# Side-chain swaps in a minibinder against a plant VPS9A-like protein

The target was vacuolar protein sorting-associated protein 9A-like, from Mesangiospermae.

Target sequence, possibly a single domain: MEGSSPSAPPLAWHHFLDRMRHPSAADLVRSIKSFVVSFSNAAPDPEKDSAAVQEFLANMEAAFRAHTLWAGSSEEELENAGEVIFLYPLQL

Starting binder: MSKKTKKIIEEILASLLNELRKILKDIPEDVEGWKELADELIKSARRNLAKFSGEEAELLVQFILEIILEQIEEAVEEKKKKKKKKKK

Structure prediction before any mutation:
Amino acid sequence: MEGSSPSAPPLAWHHFLDRMRHPSAADLVRSIKSFVVSFSNAAPDPEKDSAAVQEFLANMEAAFRAHTLWAGSSEEELENAGEVIFLYPLQL
Amino acid sequence: MSKKTKKIIEEILASLLNELRKILKDIPEDVEGWKELADELIKSARRNLAKFSGEEAELLVQFILEIILEQIEEAVEEKKKKKKKKKK
Repeated sequence: MEGSSPSAPPLAWHHFLDRMRHPSAADLVRSIKSFVVSFSNAAPDPEKDSAAVQEFLANMEAAFRAHTLWAGSSEEELENAGEVIFLYPLQL
Repeated sequence: MSKKTKKIIEEILASLLNELRKILKDIPEDVEGWKELADELIKSARRNLAKFSGEEAELLVQFILEIILEQIEEAVEEKKKKKKKKKK
């Protein structure tokens, strides 16, 4: 590999990125970017900031589990995905 | 993910987003210094998250950290672009 990055991400990270690039995840990615921008434009307020992050993380976790049933039901989704995991690279 | 781990992740993310707020309000001409500081903070947060678990919440935080870094780079690039275009 030419230009190997100093911190090459693990295979789980690459699968996560591939999922986020899928057209069906476009609204999710847009929501994440919108949250980052909106948060950065808002005036600092420790209580509101903490509540906003907490709610955002909870929503994102639910969206990931529902949207990426592969991660929550990987054995069944792997059977239907048509791509078979042959080795342990997805574990780390 | 345990309630304690989730709370720690929430605090880390809020802290990083507050740092982004400060950086975006006061971006100096010297972008390399700010990029190094932000990158070091993001790497440290990433390593701490990896120690706790590899759950999807931690991957999301890592994704958001990458977005934060990209927002900083885009803001600096737009600043440089405006300066060059204003010179006739």

All structures and effects on binding were predicted by a model, not measured.

## Mutant 1: M1R/R21M

M1R/R21M was far less likely to bind than the starting design, by the model. In the binder's first helix, R21 had formed a salt bridge with target D49, hydrogen-bonded to the backbone of target F39 and A42, and rested against F39, S40 and P44. Methionine cannot replace those polar bonds, and the mutant could not be placed reliably. Binder M1 had only grazed target E61, making R21M the likelier cause, though it was not tested alone.

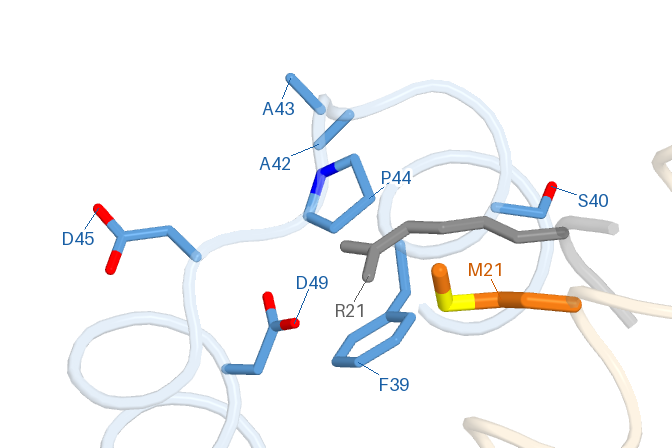
R21M laid onto the earlier pose, with the old side chain gray, the new one orange, and target residues including F39, A42 and D49 blue. In every panel, a dashed line is a polar contact in that particular model; only those that persist from model to model count as bonds in the text.

## Mutant 2: I9L/N18Q/L24D

I9L/N18Q/L24D was expected to hurt badly, so the starting sequence remained the working design. All three swaps lay in the binder's first helix, where I9 had leaned on target L57, N18 had brushed target F39 and D49, and L24 had just reached target S40. No dependable complex emerged. Aspartate favors helices much less than leucine and may have unsettled the fold, but these light contacts did not explain so large a loss.

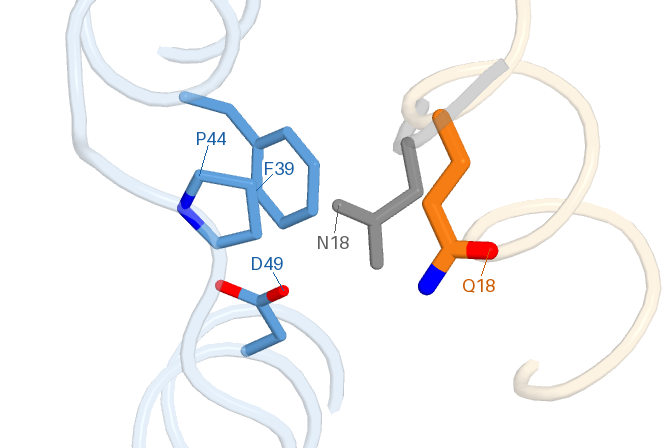
N18Q beside target F39, P44 and D49.

## Mutant 3: N18Y/I67Y

The model judged N18Y/I67Y much less likely to bind, and it was dropped. I67, in the binder's third helix, had fitted against target I32, K33 and V36, whereas binder N18 had hardly engaged the target. A bulky tyrosine may have crowded either site, but without a trustworthy pose the cause stayed uncertain.

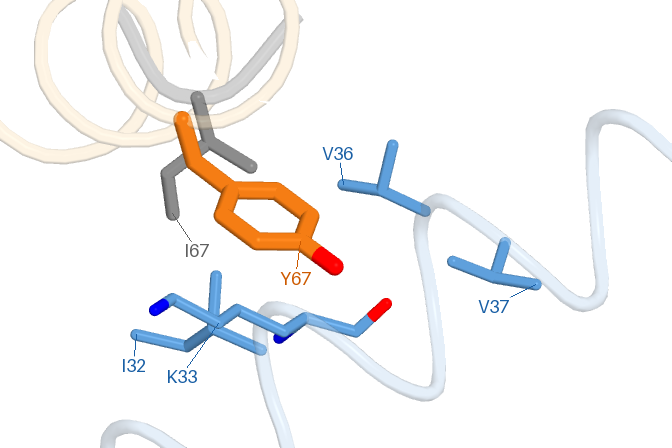
I67Y laid onto the earlier pose, with target I32, K33, V36 and V37.

## Mutant 4: E56L

E56L was expected to help and became the working design. The glutamate, early in the binder's third helix, had only skimmed target F64 and T68. Leucine settled against target F16, F64 and W70. This swap came alone, so the gain belonged to it, probably because a nonpolar side chain could cover those aromatic rings without the cost of pulling a charge out of water.

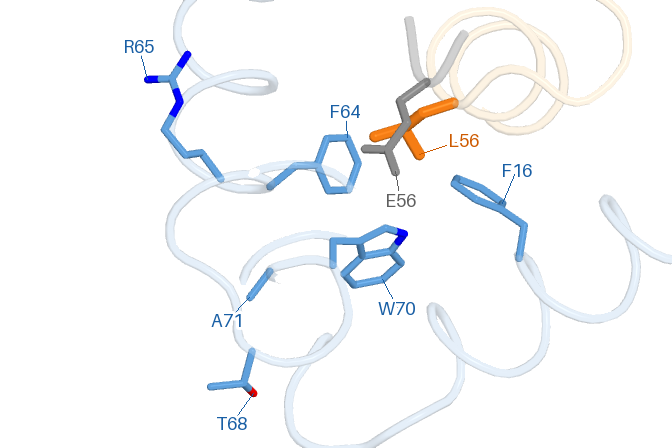
E56L with target F16, F64, T68 and W70.

## Mutant 5: A14L/F63Y/K88Q

With A14L/F63Y/K88Q, predicted binding became more likely, and all three swaps were carried forward. Binder A14 had scarcely reached target V53, while leucine extended from the first helix to target F39, D49, S50 and V53. Binder Y63 kept phenylalanine's contacts with target W13, F16, L17, M20 and I32 but lost V29. The binder's last residue made no lasting contact in either form.

The pose also moved. Binder E10 left target L57 and hydrogen-bonded to target S50 and Q54, and binder M1 gained a backbone hydrogen bond to target E61. Better filling of space by L14 was a plausible source of the gain, but no mutant isolated it.

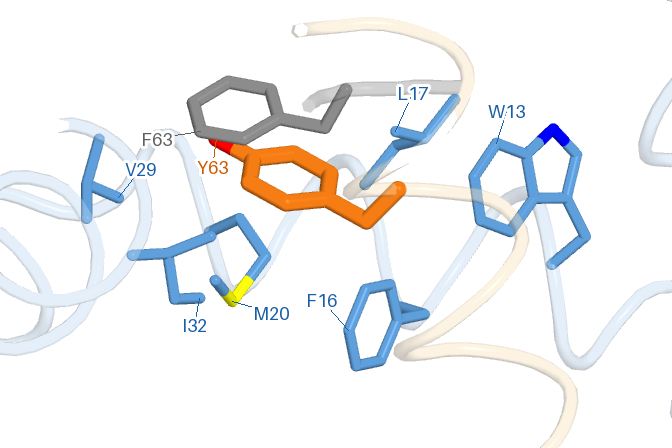
F63Y among target W13, F16, L17, M20, V29 and I32.

## Mutant 6: E10F/L60G

E10F/L60G was predicted to hurt greatly and was discarded. Binder F10 lay against target S50, V53, Q54 and L57 but could not make glutamate's hydrogen bonds. In the third helix, L60 had nestled against target I32, M60 and F64, whereas glycine merely grazed target F16. As the binder shifted, its L56 also lost target F64. Glycine probably left a hydrophobic gap and loosened the helix, although E10F may have shared the blame.

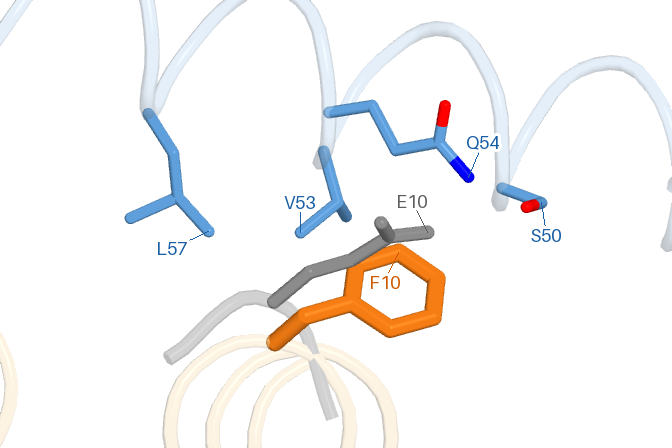
E10F next to target S50, V53, Q54 and L57.

## Mutant 7: K6V/E55D/E58A

K6V/E55D/E58A left the modelled likelihood of binding about the same, and the working design was retained. Valine removed the salt bridge from binder K6 to target E61, while binder positions 55 and 58 had no stable contact before or after. Along the first helix, I9 lost target L57, E10 picked it up, and L13 gained target F56. Either the salt bridge mattered little or other changes offset its loss.

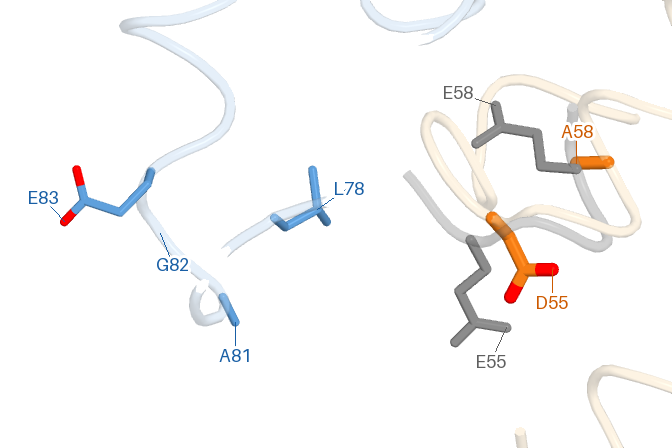
E58A and E55D with target L78, A81, G82 and E83.

## Mutant 8: S53P/I67V/V76A

By the model, S53P/I67V/V76A was less likely to bind, so it was not kept. Binder V67, one carbon smaller than isoleucine, held on to target K33 and V36 but no longer reached I32. In a binder loop, P53 made a faint new contact with target N80, and binder position 76 stayed off the interface. Thinner packing at 67 was a reasonable explanation, though the other swaps could have altered the binder's shape.

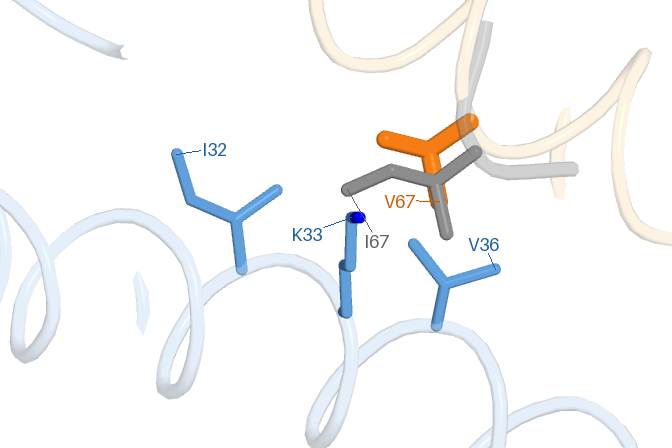
I67V alongside target I32, K33 and V36.

## Mutant 9: E77A

E77A made no appreciable difference to predicted binding and was not adopted. Neither side chain at this site, far along the binder's third helix, touched the target consistently, so removing the charge apparently left the interface undisturbed.

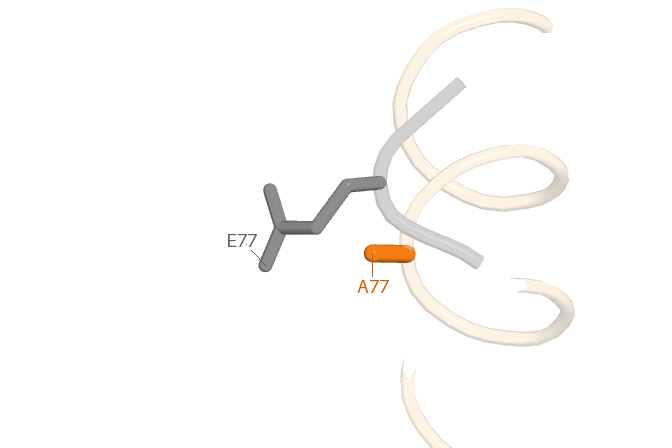
E77A, with no target residue near enough to draw.

## Mutant 10: L59N

L59N was expected to hurt, and leucine stayed. Both residues reached from the binder's third helix to target W13 and F16, but a polar amide presumably suited those rings less well. The pose also shifted, bringing binder E55 against target A12 and near the like charge of target E77. An unchanged set of neighbors can conceal a poorer chemical match.

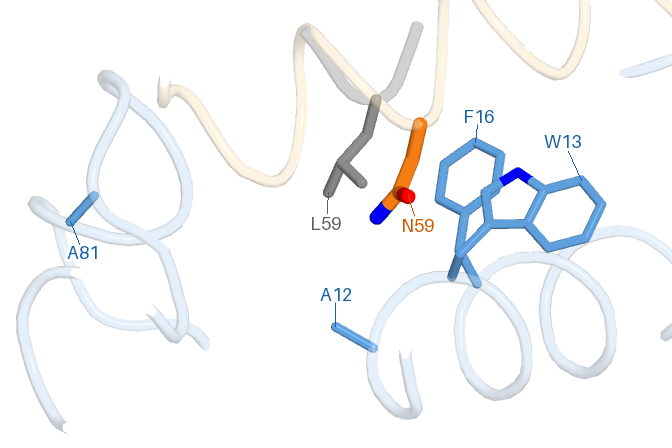
L59N with target A12, W13, F16 and A81.

## Mutant 11: M1L/E58A

The model found M1L/E58A about as likely to bind as the working design, which stood. The binder's first residue lost its backbone hydrogen bond to target E61, and position 58 still had no regular partner. Binder E10 gave up its hydrogen bonds to target S50 and Q54 and replaced binder I9 against target L57. Those polar bonds therefore appeared dispensable.

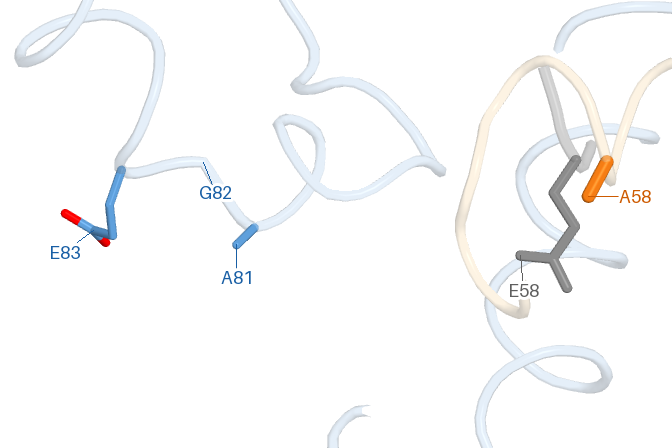
E58A shown with target A81, G82 and E83.

## Mutant 12: E58R/I64R

Predicted binding was far less likely with E58R/I64R, and both swaps were rejected. In the binder's third helix, I64 had rested on target F56, while E58 had made no persistent contact. The mutant gave no reliable pose. Since position 58 had tolerated alanine, the stronger suspicion fell on forcing a long, charged arginine into the hydrophobic site at 64.

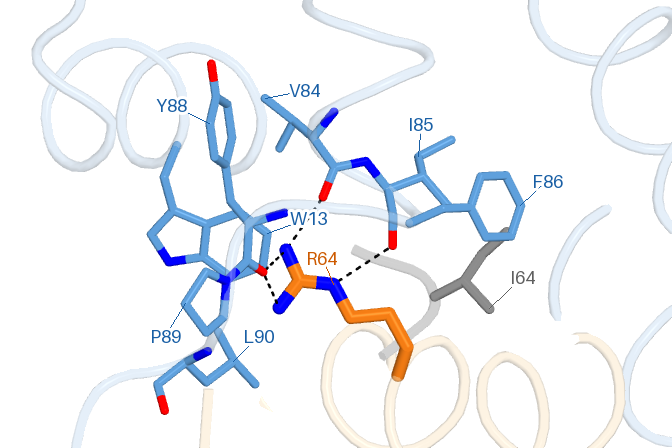
I64R with target W13, V84, I85, F86 and Y88.

## Mutant 13: Q62M

Q62M was expected neither to help nor to hurt, so glutamine remained. Both side chains lay against target W13 from the binder's third helix. The pose moved, but the less polar methionine found no additional partner.

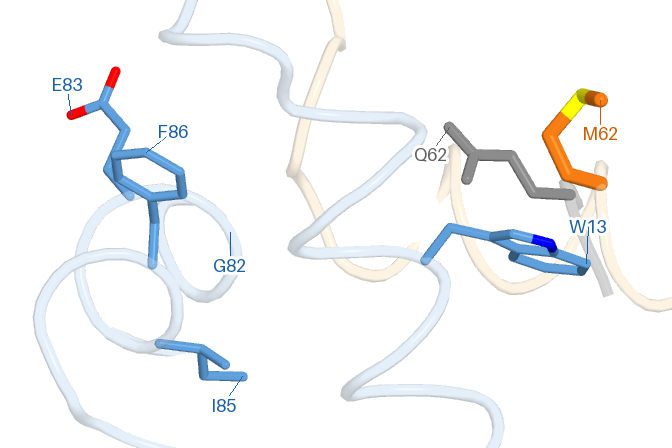
Q62M with target W13, G82, E83, I85 and F86.

## Mutant 14: L56E

L56E made binding less likely in the model, and leucine was kept. Restoring the binder's original glutamate gave up packing against target F16 and F64 for a glancing contact with W70. This reversal supported the inference that the aromatic patch preferred a nonpolar partner.

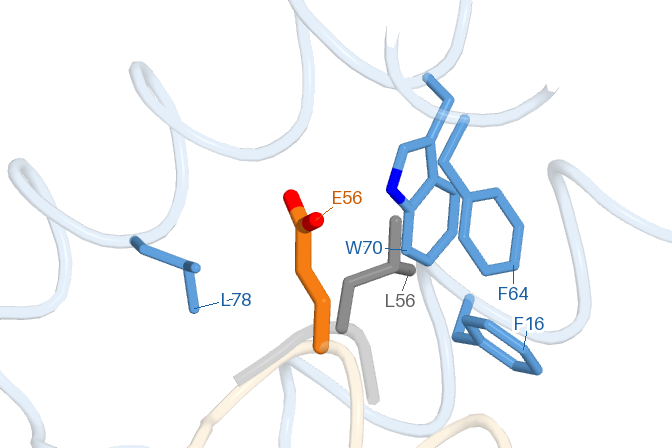
L56E near target F16, F64, W70 and L78.

## Mutant 15: E55D/A57L

E55D/A57L was predicted to help, and both swaps entered the working design. In the third helix, binder L57 reached target E61, where alanine had made no regular contact. Binder D55, in the preceding loop, came close to target E75 and E79, an ordinarily unfavorable meeting of negative charges.

In the adjusted pose, binder L13 gained target F56, binder E10 took over target L57 from binder I9, and hydrogen bonds to target S50 and E61 disappeared. The same rearrangement had accompanied E55D in mutant 7 without benefit. That pointed toward the added leucine surface, though A57L was never tried alone.

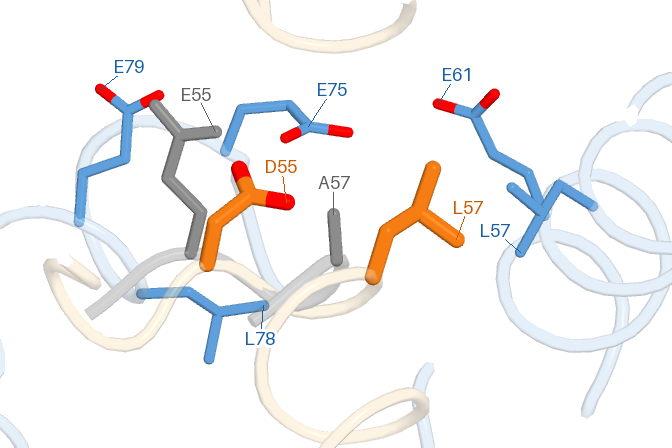
E55D and A57L with target L57, E61, E75, L78 and E79.

## Mutant 16: L59N/Q62M

L59N/Q62M lowered the modelled chance of binding and was set aside. Binder N59 kept target W13 and F16 but lost leucine's contact with A12, and binder M62 stayed on target W13. Nearby, binder L56 lost target W70. The result agreed with the earlier cost of a polar residue at 59, without excluding a contribution from Q62M.

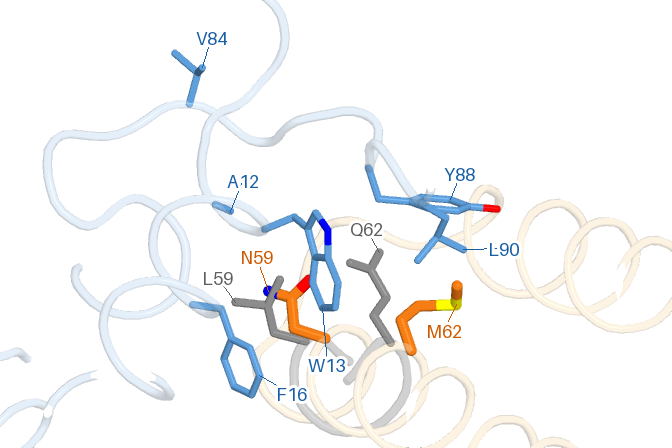
L59N and Q62M with target residues including A12, W13 and F16.

## Mutant 17: Q62M

Q62M alone was now expected to hurt, and glutamine was retained. Binder position 62 touched target W13 with either side chain, so the contacts did not explain the loss. The same swap had been neutral before E55D/A57L, suggesting that its effect depended on the surrounding design.

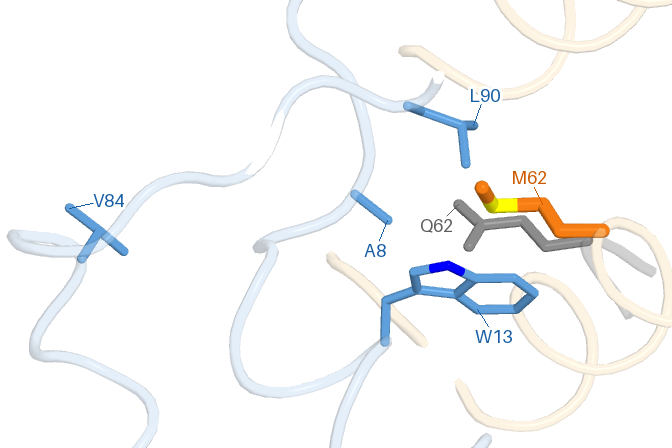
Q62M with target A8, W13, V84 and L90.

## The design carrying A14L/E55D/E56L/A57L/F63Y/K88Q

The best design was mutant 15. By the model, it was far more likely to bind than the start, and its interface was predicted with confidence.

Final binder: MSKKTKKIIEEILLSLLNELRKILKDIPEDVEGWKELADELIKSARRNLAKFSGDLLELLVQYILEIILEQIEEAVEEKKKKKKKKKQ

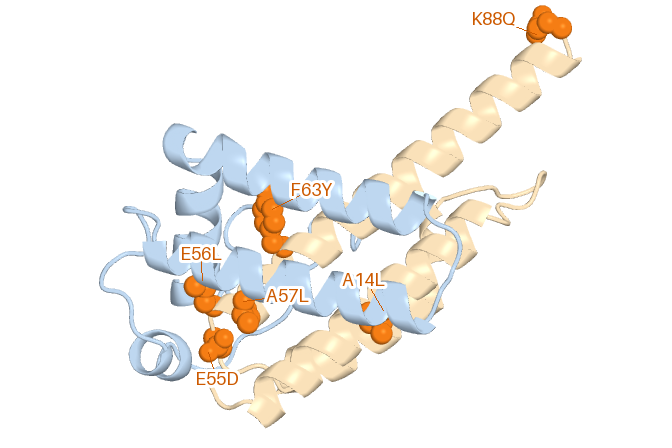
The final complex, with the target pale blue, the binder pale orange and side chains that differ from the start as orange spheres.

## What the target wanted from a binder

The predictions favored a broad hydrophobic face on two helices. On the binder's third helix, single swaps gave the clearest support to leucine at 56, against target F16, F64 and W70, and at 59, against target W13 and F16. Binder L60, I64 and I67 extended that surface across target I32, V36, F56 and M60, while an aromatic ring at 63 covered target W13, F16, L17 and M20. Glutamine was the safer choice at binder position 62, and leucine at 57 belonged to a favorable pair.

On the first helix, the favored design placed L13, L14 and L17 over the target surface around F39 and V53. Binder R21 supplied the likely polar anchor, bonding to target D49 and the backbone of F39 and A42. The binder's K6 salt bridge seemed less important, as did its positions 58 and 77.

The predictions argued most directly against glutamate at binder position 56 and asparagine at 59. Less certainly, because these swaps came with others, they argued against removing R21, putting a charge at 24 or 64, cutting L60 to glycine, or making I67 smaller or much bulkier.